A phenylalanine on one helix of FliT, a flagellar protein from Bacillaceae, lies in the middle of the site targeted here, among aliphatic side chains bordered by charged ones. All structures and binding effects that follow are predicted by computation, not measured in a laboratory.

Target sequence: MTAIQQVYSITEQLFHLLTKPVDKDQREDHINKITELLDEREQHILQVKAPFSADEKKLFNQVVAWNETIEKKFVVLKQQIQQDMVQLKKSKSSNQQYTNPYQHVSTSDGMFYDKRK

Starting binder, a 64-residue miniprotein: MKTEEEILKEELKKIIKEIINIILFIVIVLLIGDGIGSDEVEEIYSEKKEKFKEKIKKLFEKLE

Predicted complex (target, then binder):
Amino acid sequence: MTAIQQVYSITEQLFHLLTKPVDKDQREDHINKITELLDEREQHILQVKAPFSADEKKLFNQVVAWNETIEKKFVVLKQQIQQDMVQLKKSKSSNQQYTNPYQHVSTSDGMFYDKRK
Amino acid sequence: MKTEEEILKEELKKIIKEIINIILFIVIVLLIGDGIGSDEVEEIYSEKKEKFKEKIKKLFEKLE
């Protein structure tokens, strides 16, 4: 199998892998698999040499088209990870503030609603 | 073993590296030959050149 055929095959695998829905609890392993495929593809692309036949140019055209879609999916995935980090910070702030023993008793309400007004 | 925060940080670090890899792959494809694929690929790359520079700059800032 030629280096360009390996690049084509790996890029197809990446495209299909990124079209699958992935739960948060499986996302890290999913990203690890993507990284492995990208590292393998890089090794093969460095062995590809000009000139190219018409058939080889068709393979590269498909690889470039898939690669553009893959990039867009990586950006979406990055945004999802960043949103999860924001939500985690909000959850930690709520849990840390739960140690105030006066928030659910009249003292918190009494500080501002004094009935003697 | 790993906290949710550690998992998220590792995921983000890896996805940024993957984005860099995707950008560098297009550069490698263009350097290997005389416009591998077509004039259409070169035109798309030219239009995205400014966006690629900005993406690379932001990614290196986060890696520092």

The binder's first helix lies along the site and makes nearly all the contacts. Each step edits the template, meaning the best binder so far, and is judged against it.

## Step 1: E11W + I15F + I26H

Binder Glu11 forms a salt bridge with FliT's Arg27, Ile15 rests on FliT's Phe74, Leu77, Lys78 and Ile81, and Ile26 meets FliT's Asn67. The variant is expected to be a much weaker binder. No reliable pose emerges, so crowding by the new rings is only a guess.

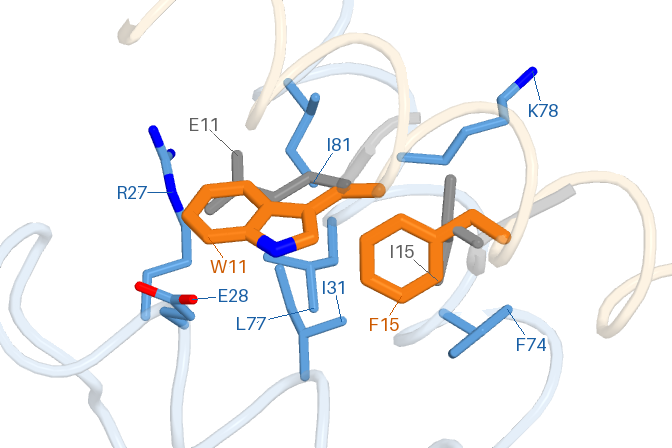
E11W and I15F near target Arg27, Phe74 and Ile81, with old side chains gray, new ones orange and target residues blue. These views use one predicted model apiece and draw its polar contacts as dashes; the text follows the consensus of the predictions, so the two can differ.

## Step 2: K9W + K14T

The binder's Lys9 grazes target Met85, while its Lys14 lies on target Ile31 and hydrogen-bonds to Asn32. The result is a large predicted loss, with no dependable placement of the binder. Threonine may be too short to replace the lysine, but the tryptophan could equally be responsible.

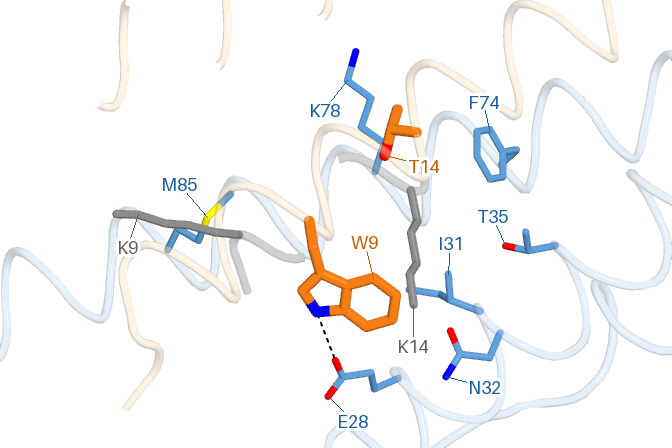
K14T and K9W with target Ile31, Asn32 and Met85.

## Step 3: E18F + I32L

Binder Glu18 hydrogen-bonds to FliT's Thr35 but otherwise sits among its Ile34, Leu38 and Phe74. Binder Ile32 touches FliT's Ile45, Val48 and Phe52. The modelled interface improves, and this becomes the template.

Phe18 gives up the hydrogen bonding, keeps the same neighbors and adds target Ile31, while Leu32 loses target Ile45. Burying a carboxylate among nonpolar groups is costly, so the ring is the likelier contributor, though the edits are not separated.

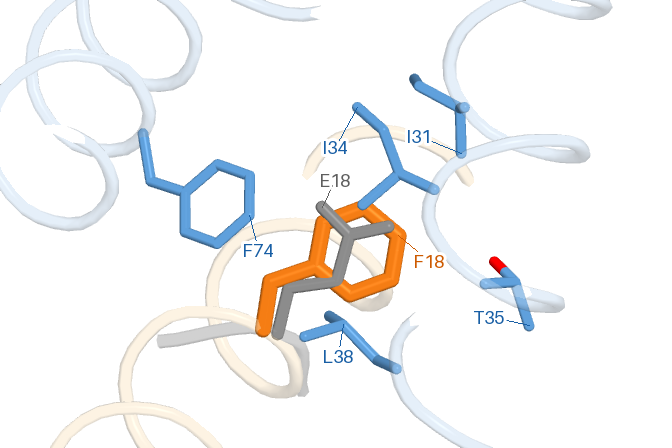
E18F among target Ile31, Ile34, Thr35, Leu38 and Phe74.

## Step 4: I22P + Y45T

Binder Ile22 contacts target Asn67, Ile70, Glu71 and Phe74, with a backbone hydrogen bond to Asn67. Tyr45, on the binder's second helix, meets target Glu42 and Leu46. These edits are expected to reduce affinity sharply, and the pose becomes uncertain. Proline lacks an amide hydrogen and may kink the binding helix, while threonine has little of tyrosine's reach.

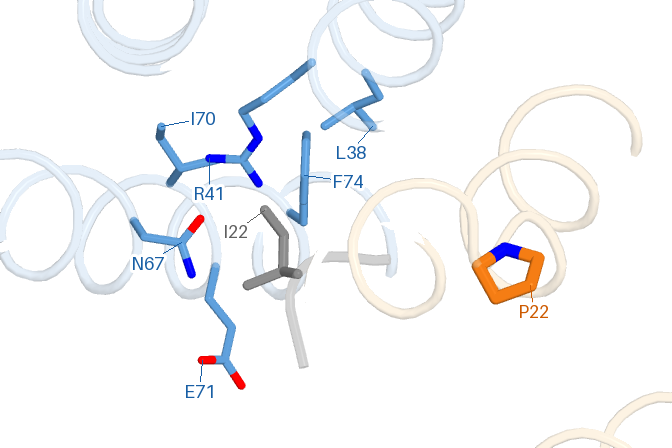
I22P laid onto the earlier design's pose, beside target Asn67, Ile70, Glu71 and Phe74.

## Step 5: E11Y + E42V

Binder Glu11 pairs with target Arg27 and touches Ile31 and Ile81; binder Glu42 only brushes target Leu46. Predicted binding is essentially unchanged, so the template stays. Tyr11 lies against FliT's Arg27, Glu28, Ile31 and Ile81, and Val42 remains marginal. Packing may compensate for the lost salt bridge, and a ring evidently can fit here.

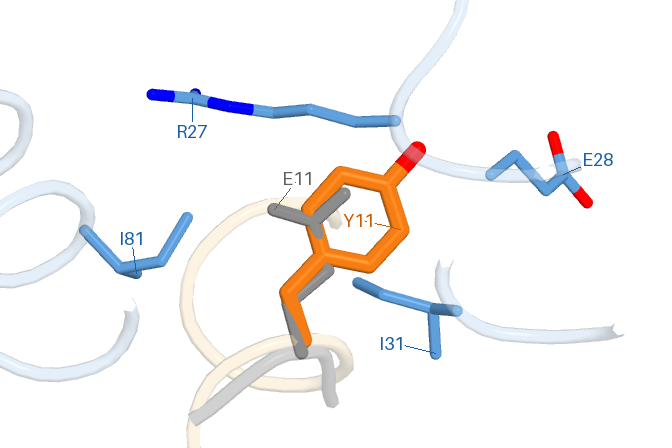
E11Y with target Arg27, Glu28, Ile31 and Ile81.

## Step 6: L8V + I28A

The binder's Leu8 covers FliT's Asp84 and Met85, and its Ile28 covers FliT's Ile45. This is a far poorer predicted binder, without a convincing pose. Both edits shorten nonpolar side chains, which plausibly loosens the helix at two distant points.

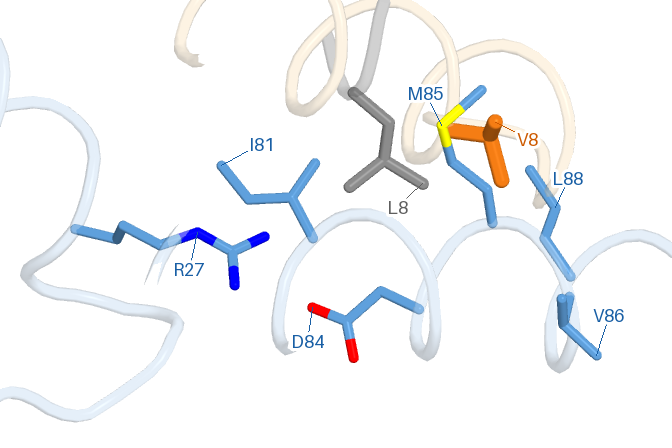
L8V laid onto the earlier design's pose, near target Asp84, Met85 and Leu88.

## Step 7: E4K + F18W + I22L

Binder Glu4 makes a salt bridge with target Lys24, while Phe18 and Ile22 flank target Phe74. The modelled interface deteriorates. Lys4 loses the bridge, Trp18 reaches target Leu77 and hydrogen-bonds to Thr35, and Leu22 loses contact with target Asn67. The tryptophan's extra contacts do not rescue the combination, and any of the three edits could be at fault.

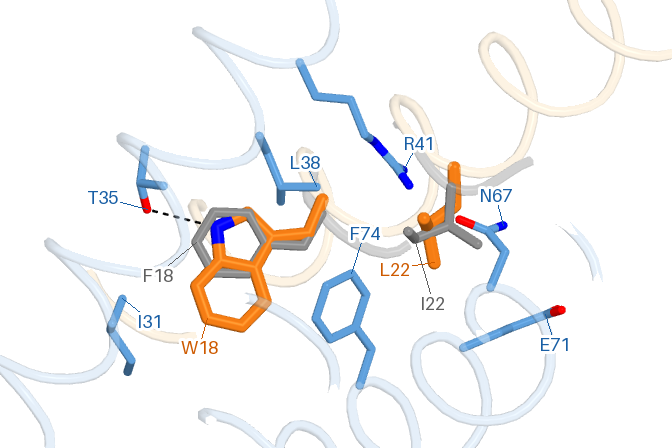
F18W and I22L with target Thr35, Leu38, Asn67 and Phe74.

## Step 8: I23K + V29F

Binder Ile23 hardly reaches target Glu71, and Val29 touches only target Phe60. The pair is expected to enhance affinity and is carried forward.

Lys23 forms a salt bridge with that glutamate. Phe29 extends into a hydrophobic pocket lined by FliT's Ile4, Val7, Val48, Phe60, Val63 and Val64, which valine was apparently too small to fill. Both changes suit their surroundings, and either could account for the gain.

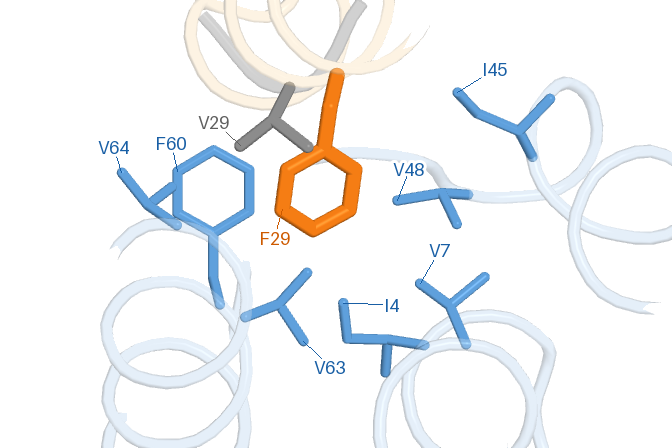
V29F among target Ile4, Val7, Val48, Phe60, Val63 and Val64.

## Step 9: N21P + I22L

Binder Asn21 leans on target Leu38, next to Ile22 and its backbone bond to target Asn67. The outcome is a predicted loss. Pro21 retains its contact, but Leu22 now touches only FliT's Leu38 and Phe74. Proline may distort the helix; leucine, which also lost Asn67 in step 7, is a suspect too.

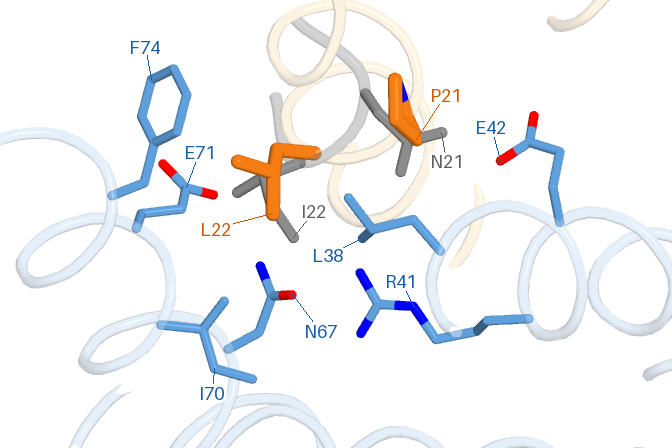
I22L and N21P near target Leu38, Asn67 and Phe74.

## Step 10: F18V + G33H + G35L

Binder Phe18 spans the patch from target Ile31 to Phe74, while Gly33 and Gly35 barely approach target Ala50. A much weaker binder is expected. Val18 no longer reaches FliT's Ile31 or Thr35, His33 meets its Phe52 and Phe60, and Leu35 finds no lasting partner. Valine probably underfills the patch, and replacing the glycines may strain the binder's turn.

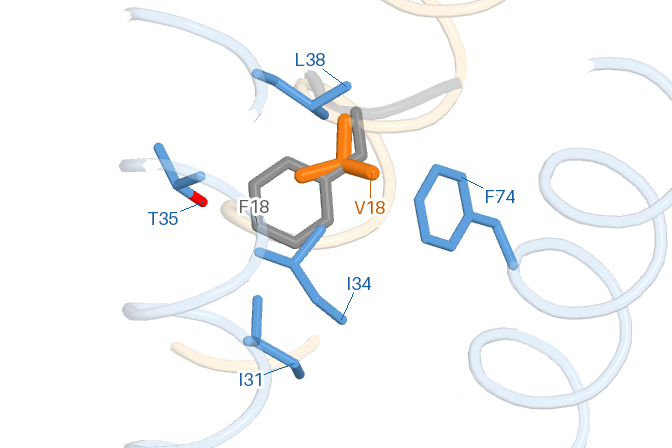
F18V with target Ile31, Ile34, Thr35, Leu38 and Phe74.

## Step 11: E5M + I15F

Binder Glu5 pairs with target Lys92, and Ile15 sits against target Phe74, Leu77, Lys78 and Ile81. The variant is a poorer predicted binder. Met5 trades the salt bridge for packing, and Phe15 adds FliT's Ile31 and Ile34, yet hydrogen bonds from binder Lys14 and Ile22 disappear. The ring, also present in step 1, may nudge the helix out of place.

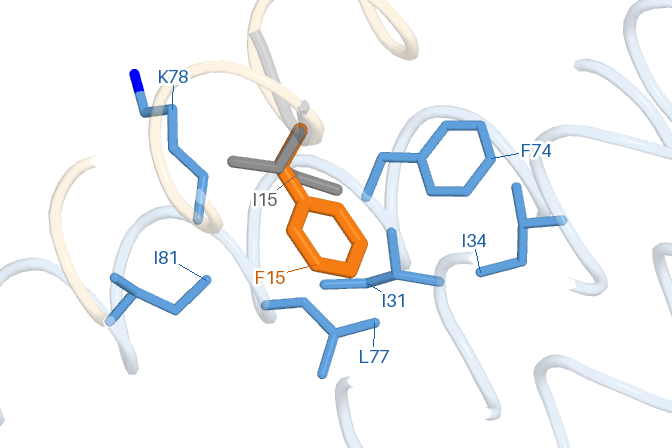
I15F with target Ile31, Ile34, Phe74, Leu77, Lys78 and Ile81.

## Step 12: E5L + G33F + K62E

Binder Glu5 bridges to target Lys92, Gly33 skims target Phe52 and Phe60, and Lys62 has no stable contact. The modelled interface comes out about equal, and the edits are dropped. Leu5 loses the bridge, Phe33 settles on FliT's Phe52, Lys57 and Phe60, and Glu62 stays clear. Gains and losses may cancel, or these edges may matter little.

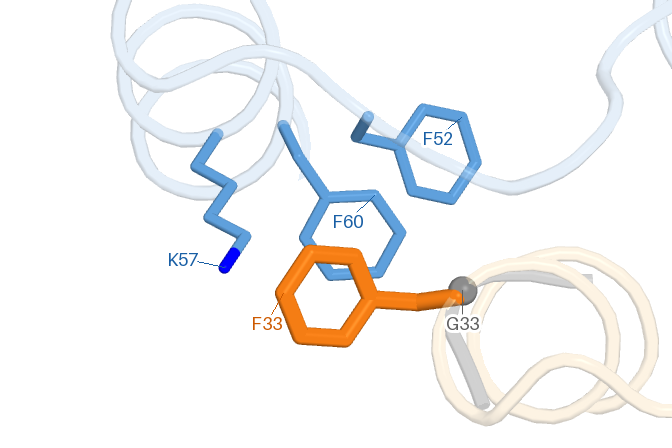
G33F beside target Phe52, Lys57 and Phe60.

## Step 13: E11Q + E64D

Binder Glu11 pairs with target Arg27, close to the acidic target Glu28; binder Glu64 is away from the interface. A predicted gain follows, giving a new template.

Gln11 hydrogen-bonds to both target residues, and binder Lys14 switches from target Asn32 to a salt bridge with Glu28. Asp64 makes no steady contact. A neutral amide probably suits these opposite charges better than an acid, which attracts one but repels the other.

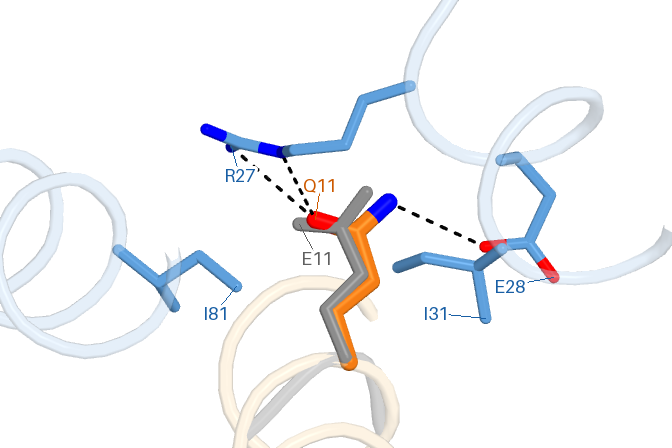
E11Q with target Arg27, Glu28, Ile31 and Ile81.

## Step 14: I22A + S46N + E54K

Binder Ile22 presses on target Asn67, Ile70, Glu71 and Phe74, whereas Ser46 and Glu54 have no regular partner on FliT. The variant is expected to be a stronger binder and takes over as template.

Ala22 keeps the backbone bond to target Asn67 and still touches Glu71 and Phe74, while binder Phe29 gains target Ile45. Small, helix-favoring alanine may let the binder seat better. Asn46 and Lys54 remain off the interface but could act indirectly.

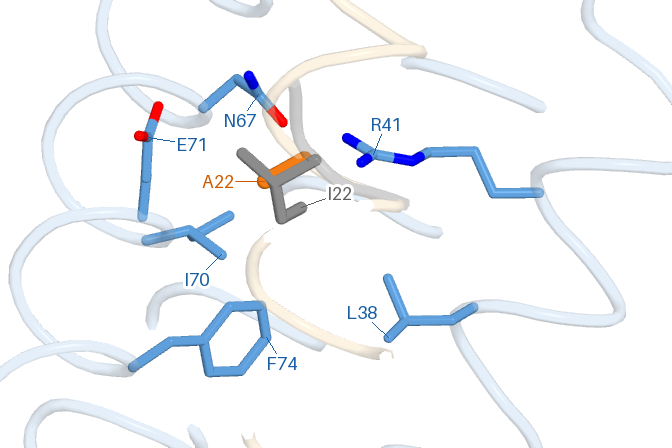
I22A near target Asn67, Ile70, Glu71 and Phe74.

## Step 15: I16L + F25A + S38G

Binder Phe25 is enclosed by target Val7, Arg41, Ile45, Val63 and Asn67. Binder Ile16 grazes target Lys78, and Ser38 grazes target Leu46 and Lys49. The modelled interface deteriorates badly. Leu16 stays peripheral, Gly38 loses touch, Ala25 scarcely reaches the pocket, and binder Phe29 slips from target Ile4 and Val48. The vacated pocket is the likeliest cause.

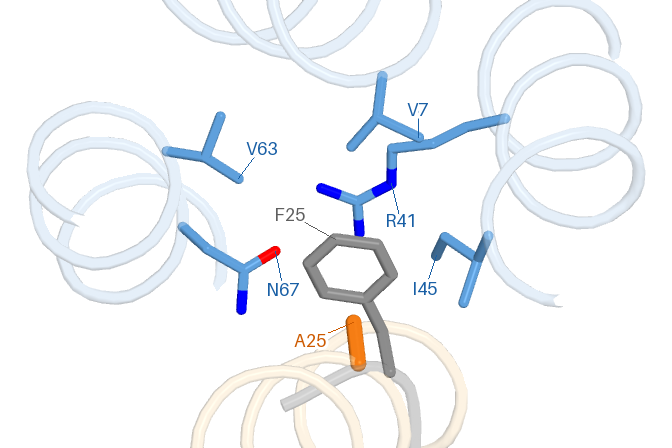
F25A with target Val7, Arg41, Ile45, Val63 and Asn67.

## Step 16: I16L + K51E

Binder Ile16 only just meets target Lys78, and Lys51 has no consistent contact. This pair is expected to reduce affinity. Neither position gains a partner, and binder Leu12 loses target Gln82, which hardly explains the result. The drop is milder than in step 15, suggesting that I16L alone does not account for that one.

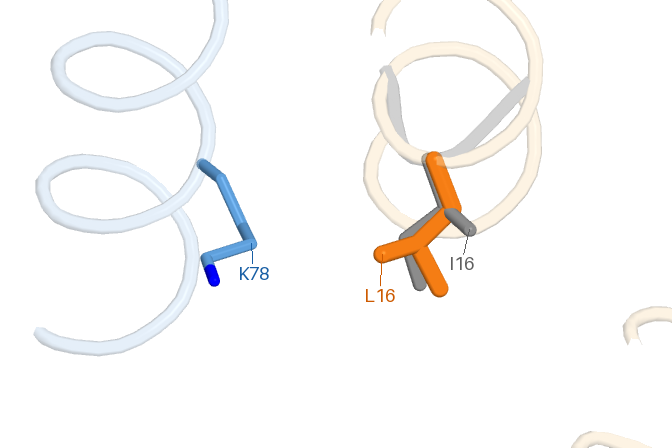
I16L beside target Lys78.

## Step 17: K9W + K14H + I28L

Binder Lys9 brushes target Met85, Lys14 pairs with target Glu28, and Ile28 lies on target Ile45. The predicted loss is large. Trp9 reaches FliT's Met85 and Val105, and Leu28 keeps its contact, but His14 forfeits the salt bridge. As in step 2, adding Trp9 and removing Lys14 coincide, so their effects cannot be told apart.

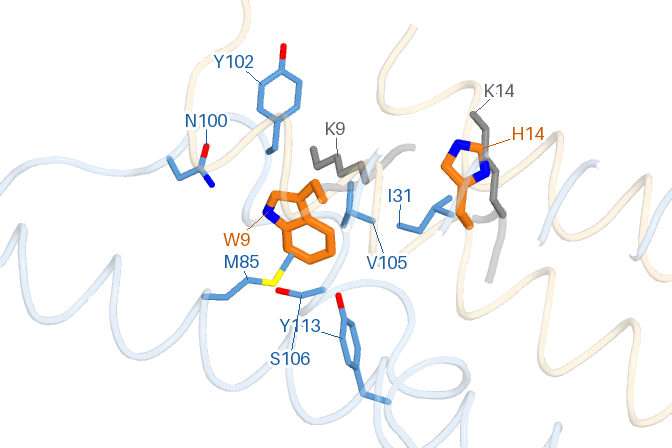
K14H and K9W with target Ile31, Met85 and Val105.

## The final design

The best design is the template from step 14, combining E11Q + E18F + I22A + I23K + V29F + I32L + S46N + E54K + E64D. It is a far better predicted binder than the start, with a confidently modelled interface.

Final sequence: MKTEEEILKEQLKKIIKFIINAKLFIVIFLLLGDGIGSDEVEEIYNEKKEKFKKKIKKLFEKLD

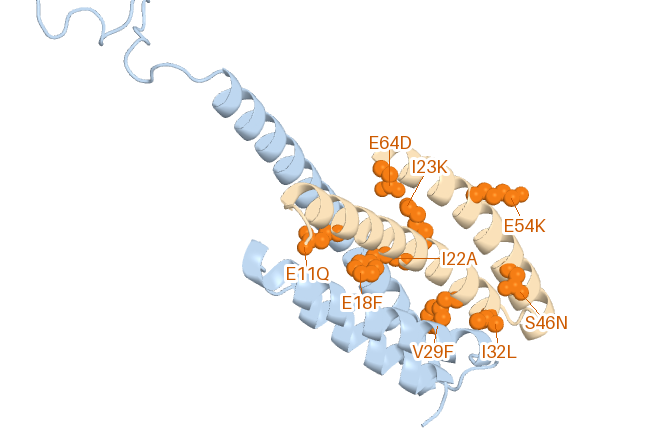
The final complex, with the target pale blue, the binder pale orange and side chains that differ from the start as orange spheres.

## What FliT wants from a binder

The predictions favor an unbroken helix with phenylalanines at binder positions 18, 25 and 29. The first lies between target Ile31, Leu38 and Phe74, and the others fill adjoining pockets around target Val7, Ile45 and Val63. Aliphatic side chains at binder positions 8, 15 and 28 support them, and position 22, facing target Phe74, fares best as alanine.

At the polar rim, the favored binder residues are Gln11 beside target Arg27 and Glu28, Lys14 opposite target Glu28, and Lys23 opposite target Glu71.

The predictions argue against prolines in the binding helix, small residues at binder positions 18 and 25, leucine at 22, phenylalanine at 15, and tryptophan at 9 combined with loss of Lys14. Because edits always came in groups, these preferences are inferences. Extra contacts alone are no assurance of a predicted gain: large rings appear most useful where FliT offers a hydrophobic space to fill.